Mutating a nanobody against a Pseudomonas FimD/PapC C-terminal domain

Target, a FimD/PapC C-terminal domain-containing protein from an unclassified Pseudomonas: MPRRGAVVKASFAASRSEKALLNVRLKDGKQPPFGTPITNEKGASAGVVGQAGQVLLSVGEGKVYQMKWGEKAEQSCRIELDVSKALLVDGYRVADAVCK

Starting nanobody, numbered sequentially along the chain: QVQLQQSGGGLVQAGGSLRLSCAASGRGSSSLSIGWFRQAPGKEREFVGGIYRGAGITTYADSVRGRFTISRDDAKATVYLQMNSLKPEDTAVYYCATSRGGIVRFAVDNMDIWGQGTQVTVSS

Modelled complex:
Amino acid sequence: MPRRGAVVKASFAASRSEKALLNVRLKDGKQPPFGTPITNEKGASAGVVGQAGQVLLSVGEGKVYQMKWGEKAEQSCRIELDVSKALLVDGYRVADAVCK
Amino acid sequence: QVQLQQSGGGLVQAGGSLRLSCAASGRGSSSLSIGWFRQAPGKEREFVGGIYRGAGITTYADSVRGRFTISRDDAKATVYLQMNSLKPEDTAVYYCATSRGGIVRFAVDNMDIWGQGTQVTVSS
């Protein structure tokens, strides 16, 4: 991981990206399918569902993320998450999320 | 449909230890994020510590960090609050709580399911 604020001022050159470790559930309480891609509001990749609904999410400016794992309406859902309210642990945010 | 049943508590001398239990029942109860809160007489209910579902990351209020530890027994769907080095100011009714919508931050207003409360009294 890049160092923050090292003597050098790598500046800002130190790479910073905000990450959130989420445990995601669907509205009915089930886990989302393993491997489901997650995209941000701009459609860019923000993460992938891992085991037990865990996601290491790349946090952008928006609060809405989309999951889709099929063509049927019930095979997609949205996560609305304000990470500024989530617990900060060692440089990343931690939260539960429900995908609706 | 999720219910939280608390146990433990009681009277203990300062410097002593107690372990509180919060047993969950109902669908999905073995994989809940659980927060512990307490309310001393005449005060607002305040956060003590919590454990997130999944990886089980824990967090604690500054007033108890280093003295209280939260653990989980998934087979029993039970979360424990181990309280060590107790002080008279830890005297309160302790509550466990969760939210069916998941927990972003452990705050009283974010909890929709509460245990019944357990009195802890720490004498000088």

All structures and binding effects here are computed predictions, not laboratory measurements.

Round 1. Is the interaction with the target likely to be reinforced by A55->F in the binder? Result: No, it is likely undermined, and badly. A55, in CDR2, only grazes target Q54. Phenylalanine offers much more surface, but this variant has no reliably modelled pose, so the contacts cannot explain the loss.

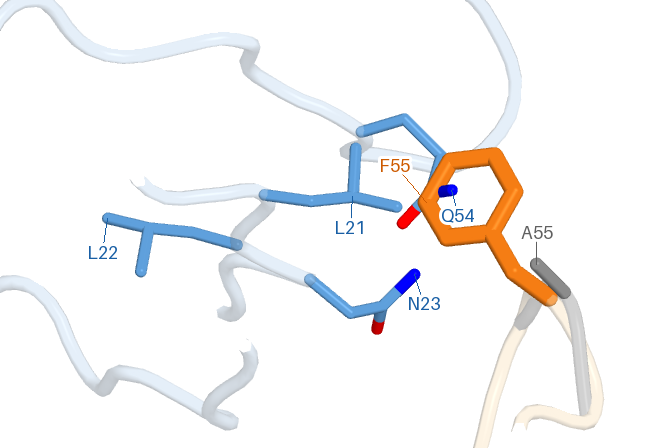
A55->F laid onto the parent's pose near target L21, L22, N23 and Q54, with the old side chain gray, the new one orange and target residues blue. Each close-up shows one of several predicted models, with close polar atoms joined by dashes; only those that persist from model to model count as bonds in the text.

Round 2. What happens to binding in the T59->I variant? Result: It likely goes down. Binder T59, in CDR2, rests against target L87. Isoleucine would seem a natural partner for leucine, yet no dependable pose emerges. Threonine's smaller size or its hydroxyl may matter here.

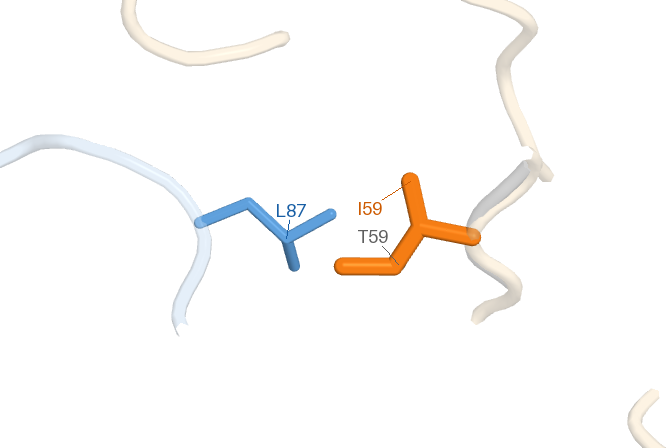
T59->I laid onto the parent's pose beside target L87.

Round 3. Does the R53->N variant enhance binding to the target? Result: No, it is predicted to reduce binding sharply. Binder R53, in CDR2, forms a salt bridge with target D96 and hydrogen-bonds to N23 and the backbone of N23 and A97. It also packs against R25, despite their like charges. Asparagine is short and neutral, so it probably cannot sustain this network, and its pose is uncertain.

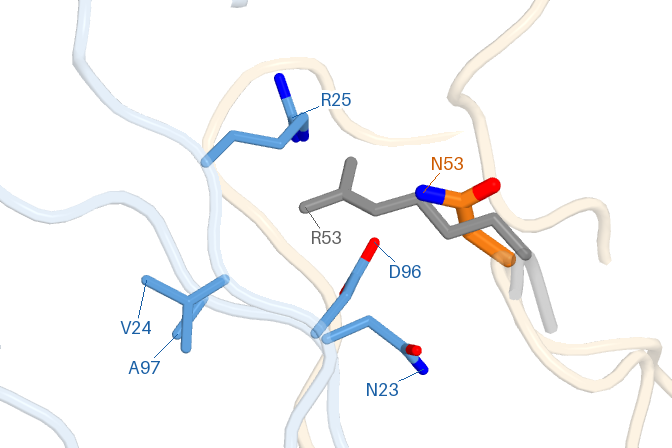
R53->N with target N23, R25, D96 and A97.

Round 4. Up, down or flat: predicted binding after Y52->W/A55->F? Result: Down. The binder adopts a different pose. In CDR2, Y52 lies against target L87, V94 and A95, whereas W52 meets L21 and V94. F55 goes beyond alanine's light touch on Q54 to cover target L21, Q54, V55 and L56. The loss is milder than with A55->F alone, but the new hydrophobic contacts apparently do not make up for the original arrangement.

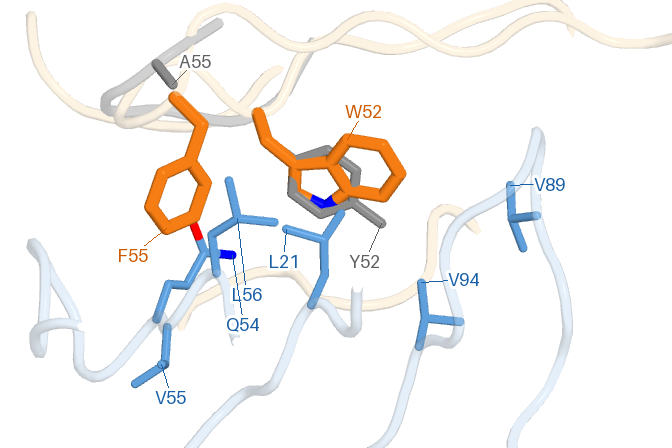
Y52->W/A55->F, with the old binder laid onto the new pose, near target L21, Q54, V55, L56 and V94.

Round 5. Is the interaction likely to be reinforced by S33->F/G54->S? Result: No, it is likely much weakened. Binder S33, in CDR1, hydrogen-bonds to target D96, which a phenylalanine side chain cannot do. Binder G54, in CDR2, just brushes target N23, and serine could restrict the loop there. No clear pose is found, and either mutation could be responsible.

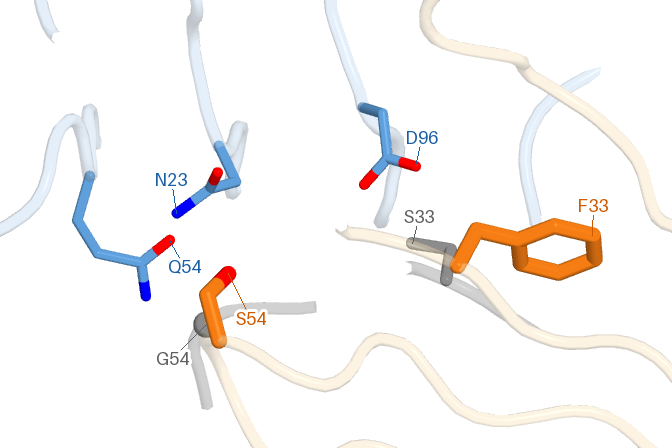
S33->F/G54->S laid onto the parent's pose near target N23, Q54 and D96.

Round 6. What happens to binding in the S33->H variant? Result: It likely falls steeply. Histidine can donate a hydrogen bond, as binder S33 does to target D96, yet the pose is again unresolved. Together with round 5, this suggests that a ring is too bulky for a site that suits a small hydroxyl.

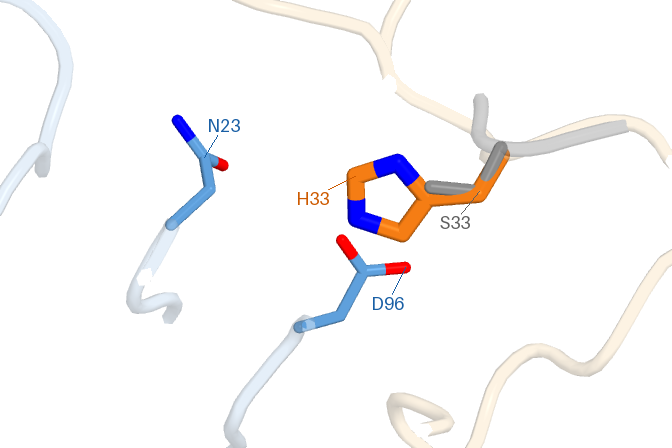
S33->H laid onto the parent's pose near target N23 and D96.

Round 7. Does the Y52->L/R53->Y variant enhance binding? Result: No, the modelled binding is far weaker. Leucine removes the binder's aromatic ring from target L87, V94 and A95, while tyrosine at 53 removes the charge that pairs with target D96. The variant has no trustworthy pose, and this round alone cannot separate the two effects.

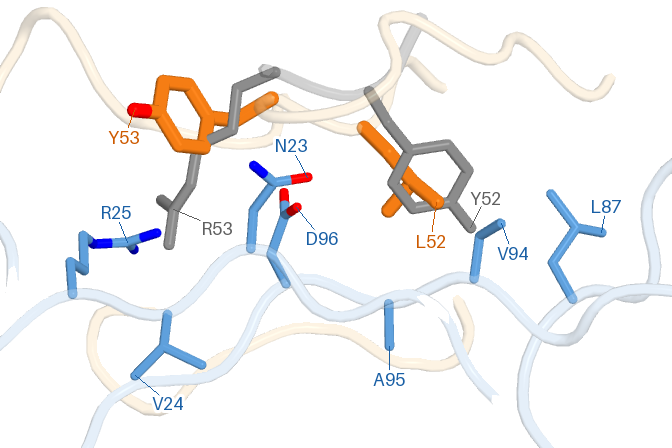
Y52->L/R53->Y with target N23, R25, L87, V94, A95 and D96.

Round 8. Up, down or flat: predicted binding after R53->Y alone? Result: Far down. Even with binder Y52 in place, no convincing pose appears, so this mutation is enough to cause a loss like that of round 7. Tyrosine is large and can hydrogen-bond, but it cannot reproduce arginine's salt bridge to target D96.

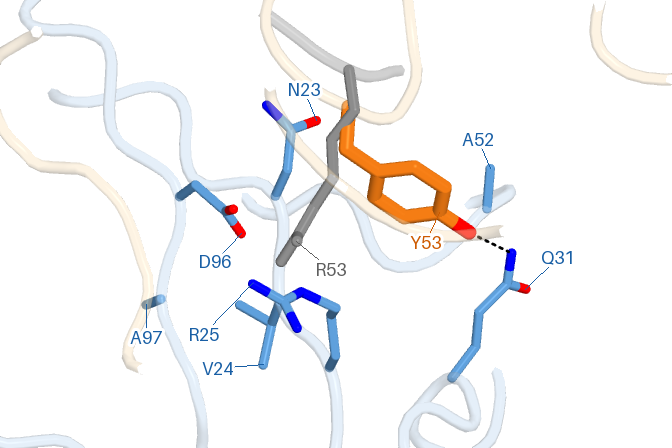
R53->Y with target N23, R25, D96 and A97.

Round 9. Is the interaction likely to be reinforced by R53->H? Result: No, it is likely undermined severely. Histidine is shorter than arginine and mostly uncharged at neutral pH, and it too leaves the pose unsettled. The replacements at binder position 53 together suggest a need for both reach and positive charge between target N23 and D96.

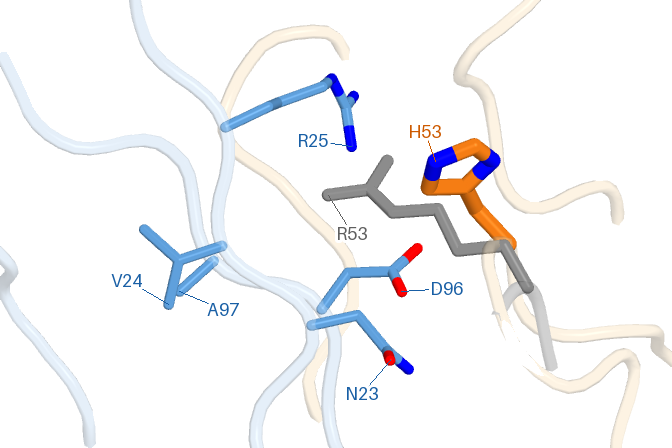
R53->H with target N23, R25, D96 and A97.

Round 10. What happens to binding in the I57->V variant? Result: It likely drops. Binder I57, in CDR2, nestles against target V94. Valine keeps the branched, nonpolar character but is one carbon smaller, which may loosen that fit. With no reliable pose, this remains an inference.

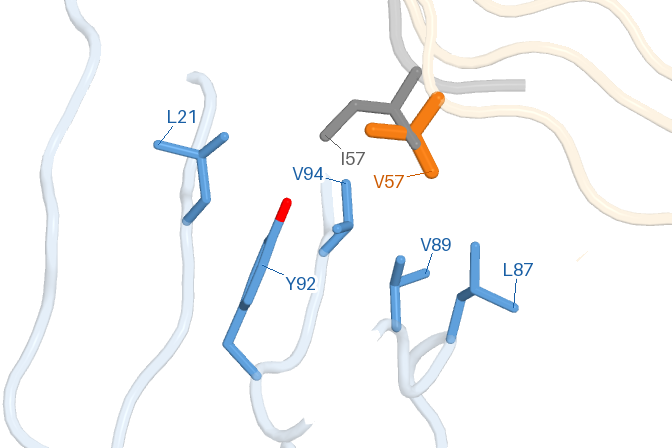
I57->V with target L21, L87, V89 and V94.

Round 11. Does the A55->S/I103->Y variant enhance binding? Result: No, binding is expected to fall greatly. Serine adds a hydroxyl where binder A55 skims target Q54. Binder I103, in CDR3, hydrogen-bonds to target D96 through its backbone. Tyrosine has the same backbone atoms, but its ring might push them out of line. The pose is undetermined, and neither mutation can be singled out.

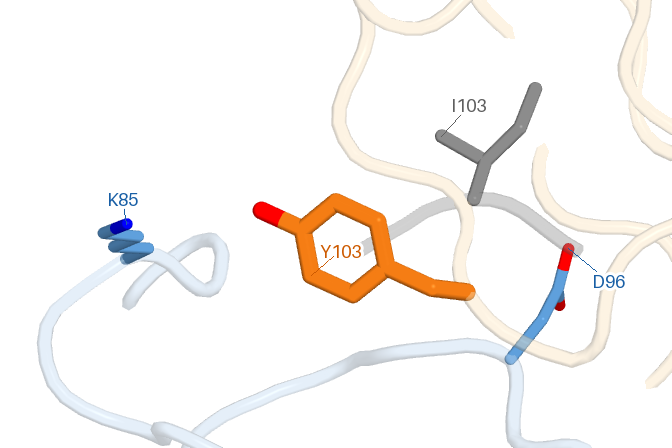
I103->Y laid onto the parent's pose near target K85 and D96.

Round 12. Up, down or flat: predicted binding after Y52->K? Result: Down by a wide margin. Lysine replaces the binder's broad ring with a flexible, charged chain, and no firm pose results. The nonpolar patch of target L87, V94 and A95 is probably a poor place to bury a charge, even with D96 nearby.

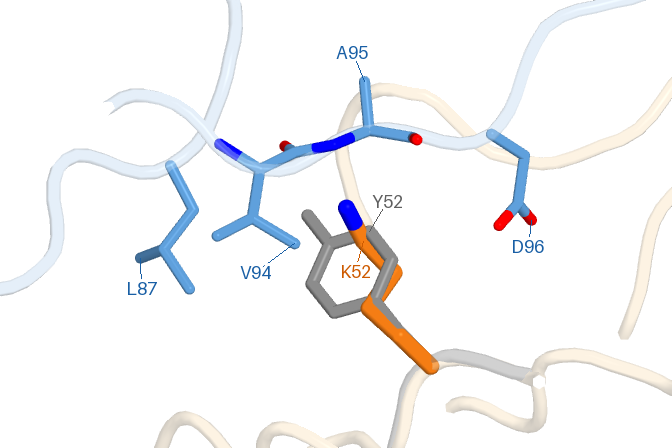
Y52->K laid onto the parent's pose near target L87, V94, A95 and D96.

Round 13. Is the interaction likely to be reinforced by V104->F? Result: No, it likely suffers heavily. Binder V104, in CDR3, tucks against target K85 and A86. Phenylalanine is also hydrophobic but may be too large for this spot, perhaps disturbing the neighbouring backbone bond from binder I103 to target D96. The variant cannot be placed with confidence.

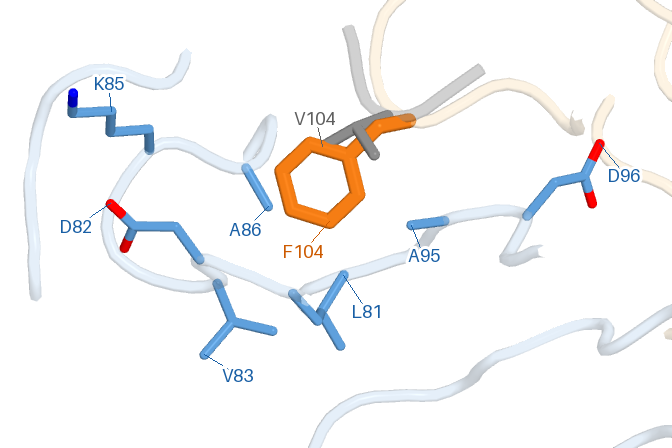
V104->F with target L81, K85, A86 and D96.

Round 14. What happens to binding in the A55->L/G101->F variant? Result: It likely goes far down. Binder A55 and G101, the latter in CDR3, make only glancing contact with target Q54 and V98, respectively. Both mutations add bulk, and losing glycine also limits the shapes CDR3 can take. No credible pose shows which matters more.

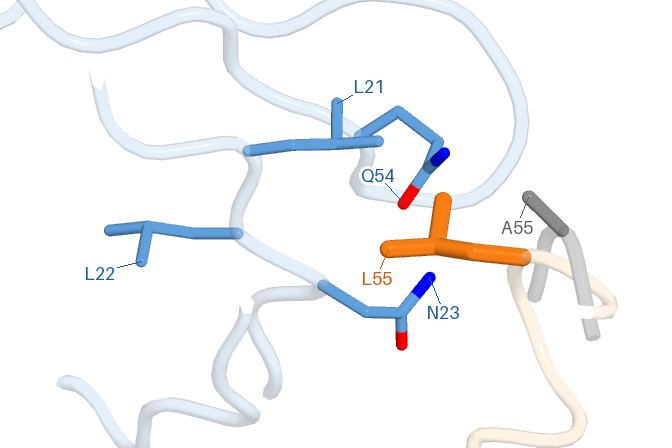
A55->L laid onto the parent's pose near target L21, L22, N23 and Q54.

Round 15. Does the A55->F/G102->A variant enhance binding? Result: Yes, it is predicted to enhance binding, and it becomes the parent sequence. Where A55 scarcely reaches target Q54, F55 spreads over L21, Q54, V55 and L56. In CDR3, G102 brushes target D96 and V98, while A102 makes no lasting contact. Binder I103 also loses a hydrogen bond from its backbone to D96.

Since A55->F alone fares so poorly in round 1, G102->A makes the difference when F55 is present, perhaps by steadying CDR3. It is never tried alone, so whether F55 adds to the gain is unknown.

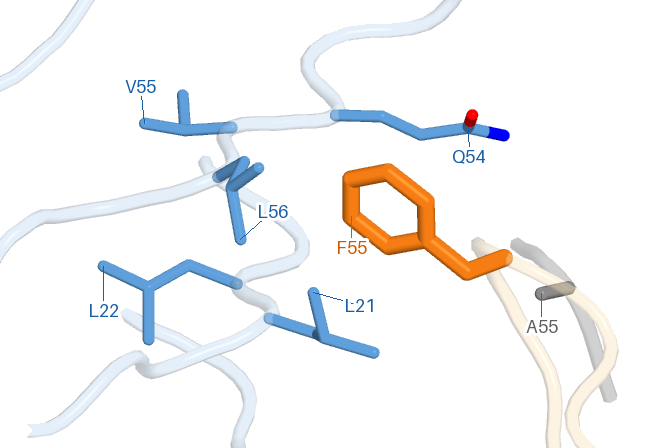
A55->F with target L21, Q54, V55 and L56.

Round 16. Up, down or flat: predicted binding after N110->E is added to the new parent? Result: Strongly up, and the mutation is carried forward. Neither asparagine nor glutamate at this CDR3 position keeps in contact with the target. Elsewhere, binder Y52 gains a hydrogen bond to the backbone of target V94, and binder V104 gains packing against K85 and a backbone-to-backbone bond with L87. Binder F55 loses contact with target L21. The effect appears indirect, possibly through loop shape or overall charge.

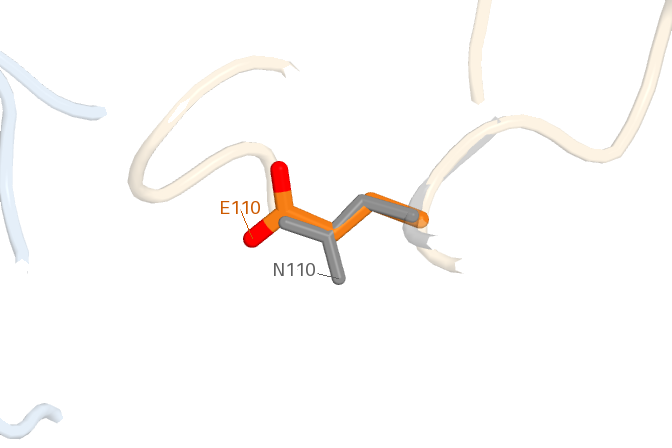
N110->E, with the old binder laid onto the new pose and no target residue close enough to draw.

Round 17. Is the interaction likely to be reinforced by R105->T? Result: Yes, it is likely reinforced, and the mutation is kept. In the parent sequence, R105 of CDR3 leans on target L87, whereas T105 only grazes K85 and L87. Binder I57 also loses its packing against target L21. These reduced contacts do not explain the gain, though removing a positive charge near target K85 may help.

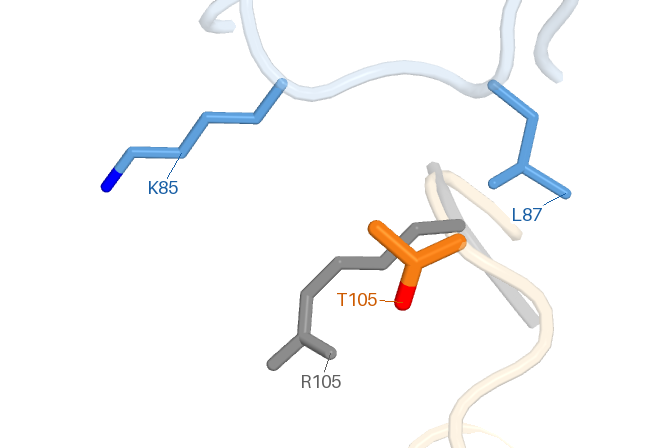
R105->T with target K85 and L87.

The best design carries A55->F/G102->A/N110->E/R105->T. It has a confidently modelled interface and is predicted to bind far better than the starting nanobody.

Final sequence: QVQLQQSGGGLVQAGGSLRLSCAASGRGSSSLSIGWFRQAPGKEREFVGGIYRGFGITTYADSVRGRFTISRDDAKATVYLQMNSLKPEDTAVYYCATSRGAIVTFAVDEMDIWGQGTQVTVSS

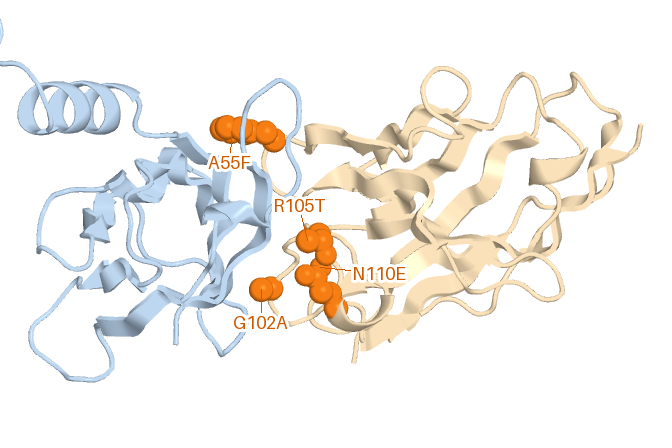
The final complex, with the target pale blue, the binder pale orange and the side chains that differ from the start as orange spheres.

For this target, the predictions favor a polar anchor around D96. Binder R53 supplies a long, positive side chain that pairs with D96 and hydrogen-bonds to N23, S33 supplies a small hydroxyl, and I103 bonds backbone to backbone with D96. Nearby, binder S31 hydrogen-bonds to target R25.

Beside that anchor, they favor closely fitted hydrophobic groups: binder Y52 on target V94, I57 on V89 and V94, and a compact V104 against L81, K85 and A86, with its backbone bonded to L87. Binder F55, resting on target Q54, is favored only in company with A102. Glutamate at binder position 110 and threonine at 105 help despite little or no direct contact.

The predictions argue against replacing binder R53, putting rings at 33 or 104, placing lysine at 52, shortening I57 or exchanging T59 for isoleucine.